Reshaping an antibody against a putative Se/S carrier protein

The target is a putative Se/S carrier protein-like domain-containing protein from Bacillota: MDYYLFAARSVTHAQRMERLLSDAGISAKIRRAGATITERGCGYTLEIPRRHAARAMQACRAGGVLPVKVLFVSDDGMQEVEL

The starting antibody Fv, with its heavy chain (HC) and light chain (LC) each numbered sequentially, is: VH: QVQLPESGPRLVKPSETLSLTCSVSGELIDDFIYAWTWIRQHPGKGLEWIGNIELLSPPSYSPSLKTRLTISIDTSKNQFYLRLNSATAADTAVYYCARLDSLRVKKIWGITHMSVWGQGTTVTVSS VL: DIVMTQSPLSLPVTPGEPASISCRSSQSLLSFSGYNDLDWYLQKPGQSPQLLIYLASNRASGVPDRFSGSGSGTYFTLKISRVEAEDVGVYYCMQRLTYPITFGQGTKVEIK

Modelled complex:
């Protein structure tokens, strides 16, 4: 299953994004970042279904709380989308 | 299976607008890892990139066409569009739509199948 | 703009023999991430282009292992170890390091 990870510096950063997404009708779970993402200084991620990613990014932009990184995850691998 | 059929008028009169639609099936176009791209090929010639659109960025256009060119996207219809104003005979070509990687994707981890092309549509600009 | 120059532009081949096509770019295609943003396409007669090699050296899914890509920076090579009749068509290199995206002029491979 394909999905996106919106990476955050801290749990507070992730919670702010989660609130913006919730206000936009998008449910996203906060998770501790995996080893690869942790090595980049990002402790937390929001897992966002692929179908909601465009709306999720629009909500983050409108609310002024942007992810540090965006990752695309699929069965075939992982890609970093430069913001 | 992802498919990108092109559609639109096959004959365009000089000075009119060349308009094409790319209809994407097999995946949702409301994604920001891809660049939704137009490429053309003049009779007996090579490939020429026209431009593309991504969800997170303004469209990117070929410098030679930029002043006449608009590329747009409608995620609700799963389509993206080419408009080329003030057509001339020099715009006669086969037009392809394609899904290419966004140039914003800087790291690739085990990804294959990064491009998909339409079958192409011939547009003739003539009186 | 990055100019892509292919050589040769015409390549008559005998089935079973090797073939080699070169592509030179006017600027390095090595990205900040350490990948060469150079792809190879084949356009068979009457068809749309199909991806053969991405990032200079990776075969696309379903591409036979007789195709290989190599090179870095400004000089790249596509090799066919043993040409088959189905390999005829026009081969293009394409850079996607920066806009505008640009192609080589094409190399027409045909059976002699």

All structures and binding outcomes here are in silico predictions, not measurements.

The first design makes the changes HC D31A and HC W109G, and predicted binding is reduced relative to the start. HC D31, in CDR-H1, normally forms a salt bridge with target R50 and a hydrogen bond to target Y4. HC W109, in CDR-H3, rests against target T36 and M78 and pairs its backbone with M78. Alanine and glycine cannot replace those side-chain contacts, and the model no longer places the antibody with confidence. Either change could be responsible, and the start remains the current lead.

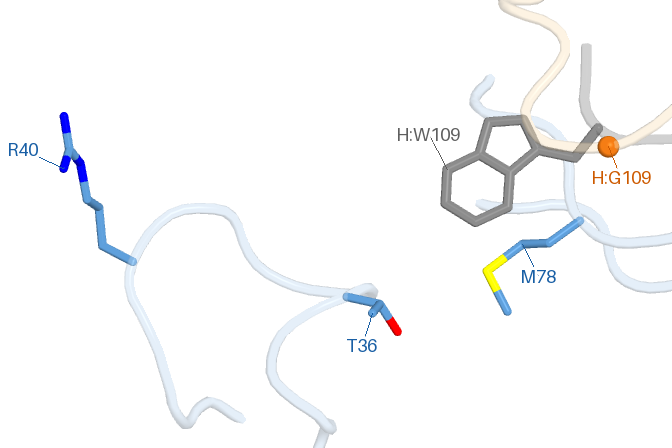
HC W109G near target T36, R40 and M78, with the old side chain in gray, the new residue in orange and target residues in blue. In every panel, a dashed line is a polar contact in that particular model; the text follows the consensus of the predictions, so the two can differ.

Combining HC D30E, D31Y and Y34Q is also predicted to be harmful, and gives no reliable pose. In the start, HC D30 only grazes target R51 and A54, and HC Y34 only grazes R50. The clearest casualty is again the salt bridge from HC D31, since tyrosine has no negative charge to offer the arginine. That is a plausible cause, though the other changes may contribute.

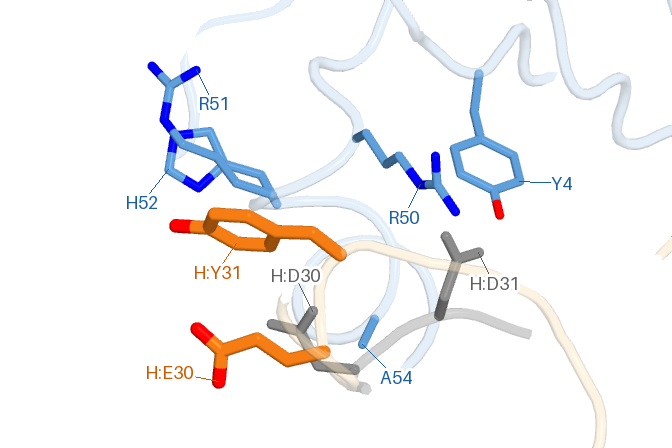
HC D31Y and D30E laid onto the earlier pose, near target Y4, R50, R51 and A54.

Pairing HC F32L with HC W109G brings a large predicted gain. HC F32 lies across a mostly hydrophobic target patch made of Y4, F6, A53, A54, M57, V70 and V81. The smaller leucine touches just Y4, A53 and A54, but its backbone now hydrogen bonds to Y4. HC G109 gives up the tryptophan's contacts, and HC E27 loses a salt bridge to target R50.

In exchange, CDR-H3 finds new partners: HC K106 forms a salt bridge with target E80, the HC I111 backbone bonds to Q79, and HC H113 packs against F72. Removing two bulky rings may let the loops settle better, although neither change is tested alone. This design becomes the current lead.

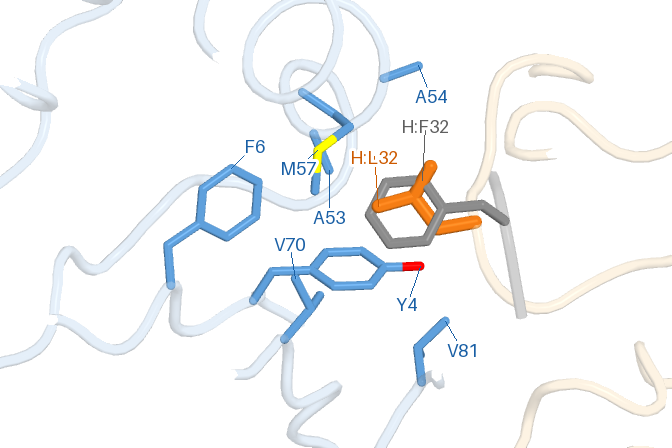
HC F32L beside target Y4, F6, A53, A54, M57, V70 and V81.

Adding HC D101Y and H113F in CDR-H3 is computed to be unfavorable. HC H113 packs against target F72 and Q79 and hydrogen bonds to Q79, a bond that a phenylalanine ring cannot make. Both new rings merely brush Q79, where HC D101 had no lasting contact. HC I108 gains a backbone bond to target M78, but the HC K106 salt bridge and the HC I111 bond to Q79 disappear. The added bulk seems a poor trade for these polar contacts.

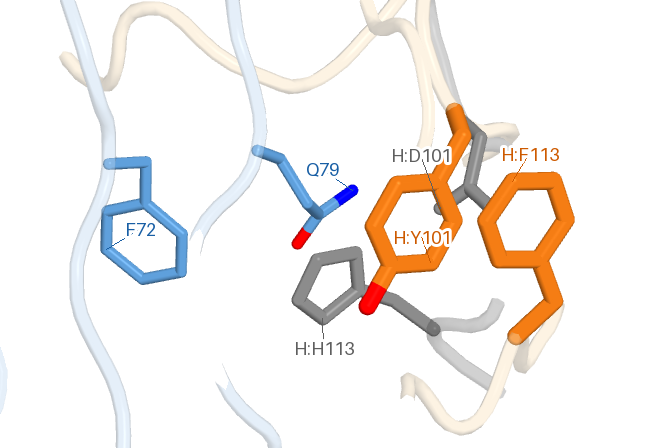
HC H113F and D101Y near target F72 and Q79.

The next design carries HC R104K, V105L and K106R, which are predicted to diminish binding sharply. In the current lead this stretch runs along the target's C-terminal end. HC R104 bonds to the backbone of target E82 and L83, HC V105 packs against Q79, and HC K106 holds E80 through both backbone and charge. The swaps all preserve chemical class, yet no dependable pose remains. Side-chain shape may matter here as well as charge.

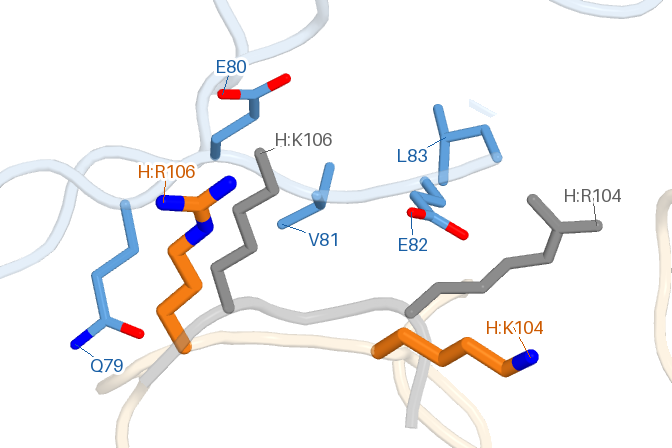
HC K106R and R104K alongside target Q79 through L83.

With HC L55I, HC K106V and LC F32S, predicted binding is improved. HC V106 gives up the salt bridge but keeps the backbone pairing with target E80, and it packs against both E80 and E82. Valine branches at its beta carbon and favors an extended backbone, which may suit pairing with a target strand. HC I55, in CDR-H2, only skims target A54, and LC residue 32 has no stable contact before or after. Credit cannot be divided, and all three changes enter the current lead.

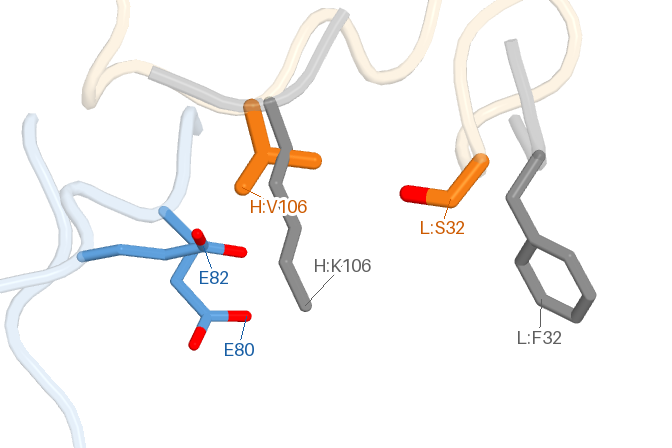
HC K106V and LC F32S, with target E80 and E82.

HC L32Y together with HC V105G produces a large predicted loss, and the pose becomes uncertain. Tyrosine brings a bulky ring and a hydroxyl to the spot where leucine fits against target Y4, A53 and A54. Glycine removes the side chain that leans on target Q79 and probably loosens CDR-H3. Either could explain the result.

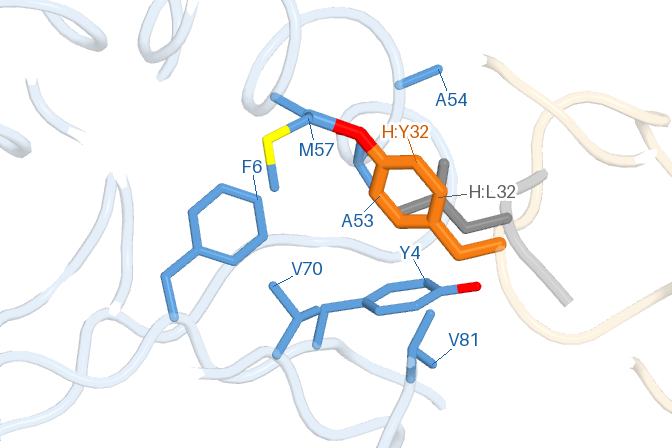
HC L32Y at the target patch around Y4, A53, A54 and M57.

Combining HC D31E with HC L32Y is likewise computed to be strongly unfavorable, with no trustworthy pose. Glutamate keeps the negative charge but is one carbon longer, which may spoil the geometry that lets aspartate reach both target Y4 and R50. The tyrosine is common to this design and the previous one, so it is a suspect in both.

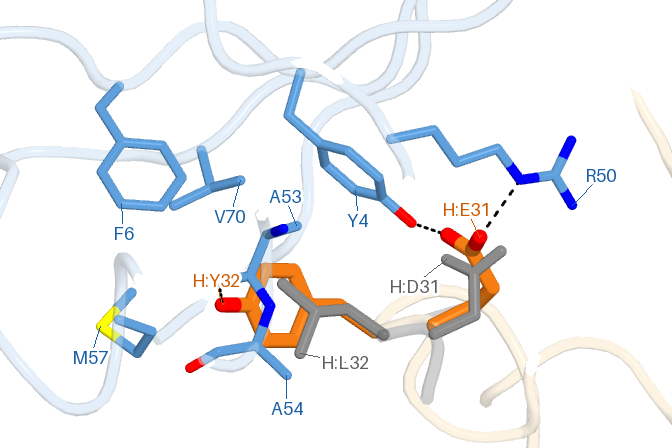
HC L32Y and D31E near target Y4, R50, A53 and A54.

A design with HC L32Q and V106L is predicted to be very harmful, and again the model cannot settle on a placement. Glutamine puts a polar amide where leucine meets the target's alanines and the Y4 ring. At HC 106, leucine stays hydrophobic but lacks the beta branch that may support pairing with target E80.

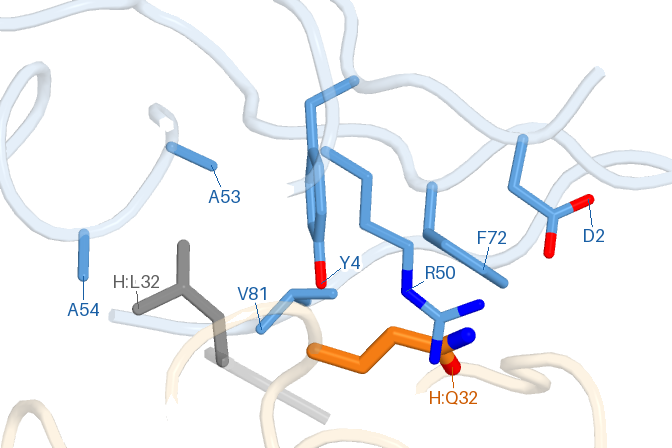
HC L32Q laid onto the earlier pose, near target Y4, R50, A53 and A54.

Predicted binding also falls steeply with HC L32I and I33T, leaving the pose unresolved. Isoleucine is as large as leucine but branches closer to the backbone, which could disturb the backbone bond to target Y4. Threonine makes HC 33 smaller and more polar, where isoleucine packs against the target's aromatic Y4 and F72.

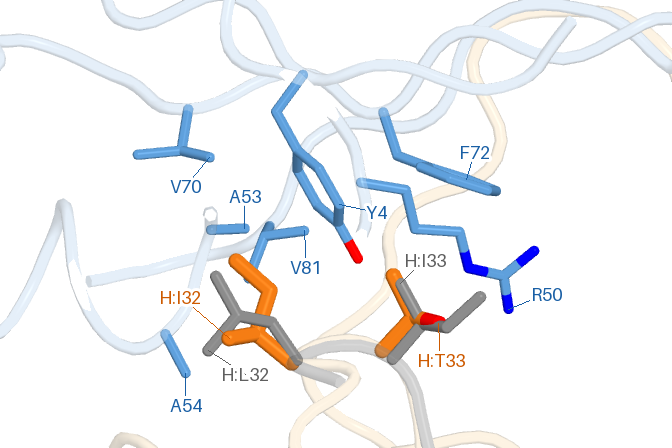
HC L32I and I33T near target Y4, A53, A54 and F72.

The changes HC D31A, HC I111R and LC D37A give a large predicted loss. HC A31 hardly reaches target Y4 and R50, and the hydrogen bond from HC Y34 to R50 goes too. HC I111 lies against target D76, G77 and Q79 and bonds to Q79 through its backbone. Arginine might seem a natural partner for D76, but it makes only glancing contact there. LC residue 37 stays clear of the target. New contacts from HC I108 to target M78 and E80 apparently cannot offset weakening both heavy-chain loops.

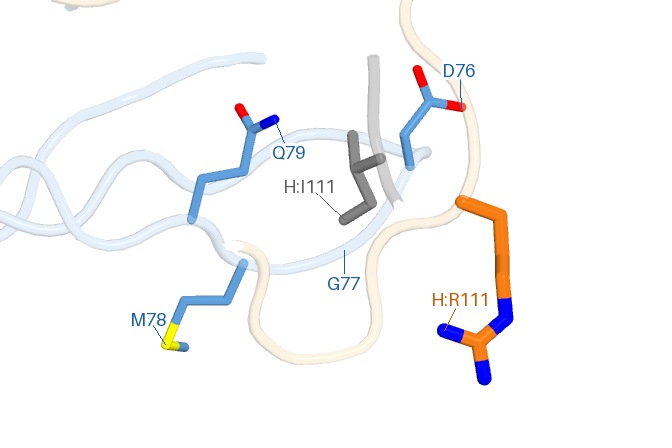
HC I111R beside target D76, G77, M78 and Q79.

Introducing HC S57K and I108D is predicted to boost binding. HC S57, in CDR-H2, has no persistent contact, whereas the longer lysine hydrogen bonds to the backbone of target E82 and packs against L83, the target's C-terminal residue. HC 108 goes from brushing target M78 to no lasting contact.

The pose also shifts. HC R104 now pairs its backbone with target E80 instead of E82, and HC V106 loses that pairing. HC L103 packs against F72 and Q79, while HC V105 leaves Q79. The gain may come from the lysine's reach, the realigned loop or both. This is the new current lead.

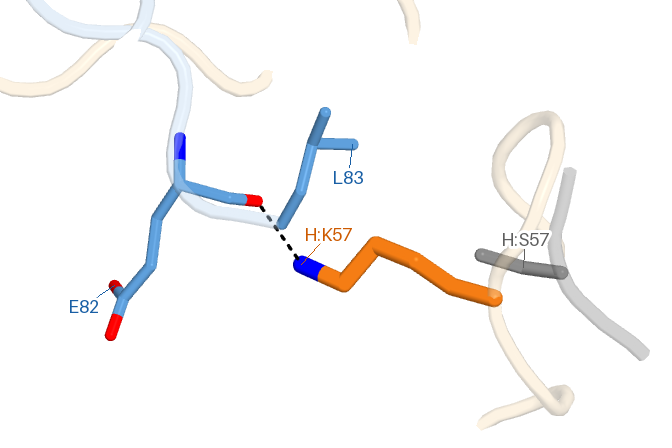
HC S57K with target E82 and L83.

HC I55V with HC V106I is computed to be favorable. Isoleucine keeps the beta branch at HC 106 and adds a carbon, extending its packing from target E80 to M78. HC R104 also gains a salt bridge with E80. HC 55 still only skims target A54, so the contacts point toward CDR-H3 as the likelier source of the gain. Both changes join the current lead.

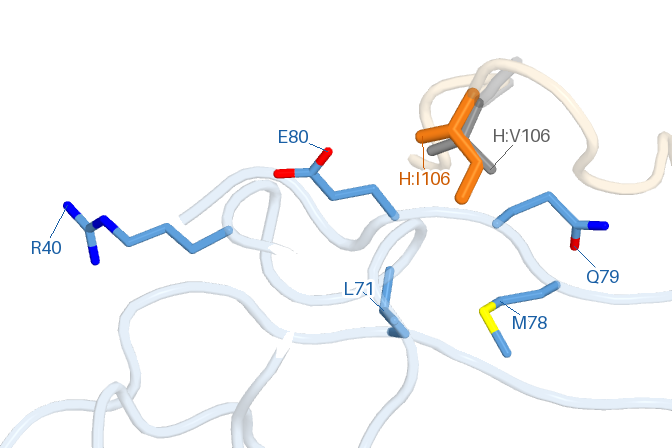
HC V106I near target M78, Q79 and E80.

With HC K107I and D108L, predicted binding is reduced. HC L108 packs against target R40, M78 and Q79, where aspartate had no stable contact, and HC 107 swaps a light touch on T36 for one on Q79. However, the pose moves, and HC L103 loses its hold on target F72, Q79 and V81. The new hydrophobic contacts may be drawing the loop out of a better arrangement.

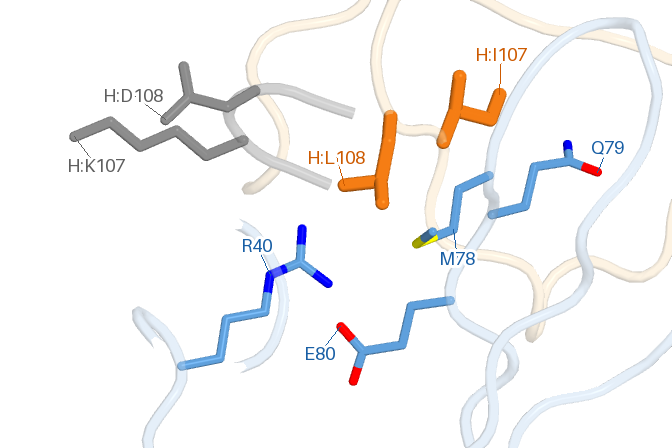
HC D108L and K107I, with the old binder laid onto the new pose, near target R40, M78, Q79 and E80.

Combining HC L56F with HC K107I is predicted to diminish binding greatly. HC L56 nestles against A54, M57 and Q58 on a target helix. Phenylalanine keeps the backbone bond to R61 but loses that packing, perhaps because the ring fits poorly. HC I107 now packs against target T36, R40, L71 and M78 and pairs its backbone with M78, while HC G110 loses its own pairing there. HC D30 and L32 also gain contacts, so added contact is no guarantee of a better prediction.

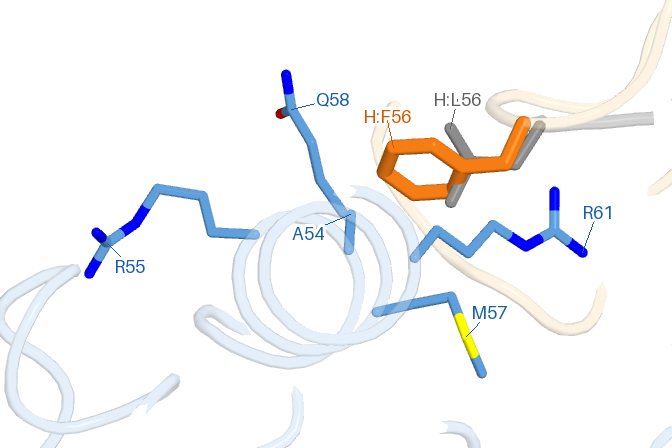
HC L56F beside target A54, M57, Q58 and R61.

The best design overall is the lead produced by HC I55V and V106I. It carries HC F32L, L55V, S57K, K106I, I108D and W109G plus LC F32S relative to the start. Its modelled interface is confident and its predicted binding is greatly improved. Its sequence is: VH: QVQLPESGPRLVKPSETLSLTCSVSGELIDDLIYAWTWIRQHPGKGLEWIGNIEVLKPPSYSPSLKTRLTISIDTSKNQFYLRLNSATAADTAVYYCARLDSLRVIKDGGITHMSVWGQGTTVTVSS VL: DIVMTQSPLSLPVTPGEPASISCRSSQSLLSSSGYNDLDWYLQKPGQSPQLLIYLASNRASGVPDRFSGSGSGTYFTLKISRVEAEDVGVYYCMQRLTYPITFGQGTKVEIK

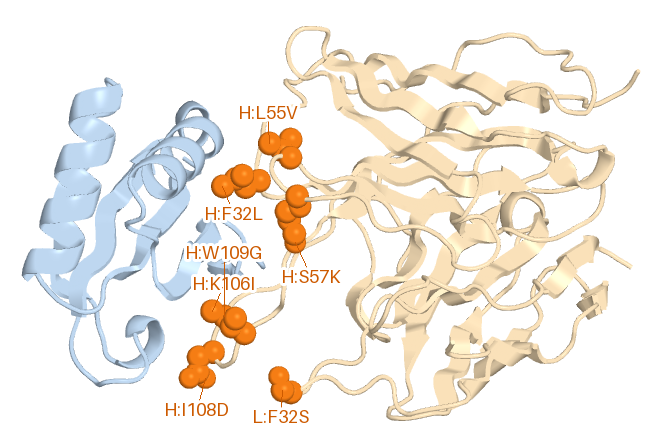
The final complex, with the target in pale blue, the antibody in pale orange and side chains that differ from the start as orange spheres.

Against this target, the predictions favor an interface carried by the heavy-chain loops. In CDR-H1, they favor aspartate at HC 31 for target R50 and Y4, leucine at HC 32 against Y4 and the helix alanines, hydrophobic HC I33 against Y4 and F72, and HC Y34 bonding to R50. In CDR-H2, they favor leucine at HC 56 on the helix and lysine at HC 57 reaching the target's C terminus.

In CDR-H3, the favored arrangement follows the target strand from M78 to E80, with backbone bonds from HC R104 and G110. HC L103 packs against F72, Q79 and V81, HC R104 pairs its charge with E80, and a beta-branched hydrophobic residue at HC 106 covers M78 and E80. HC T112 hydrogen bonds to target D76.

The predictions disfavor designs that replace HC D31, put aromatic, polar or beta-branched residues in place of HC L32, enlarge HC L56, or put isoleucine at HC 107. Since every change comes with others, these are patterns rather than isolated effects, but they suggest protecting the CDR-H1 contacts and the strand pairing before adding bulk.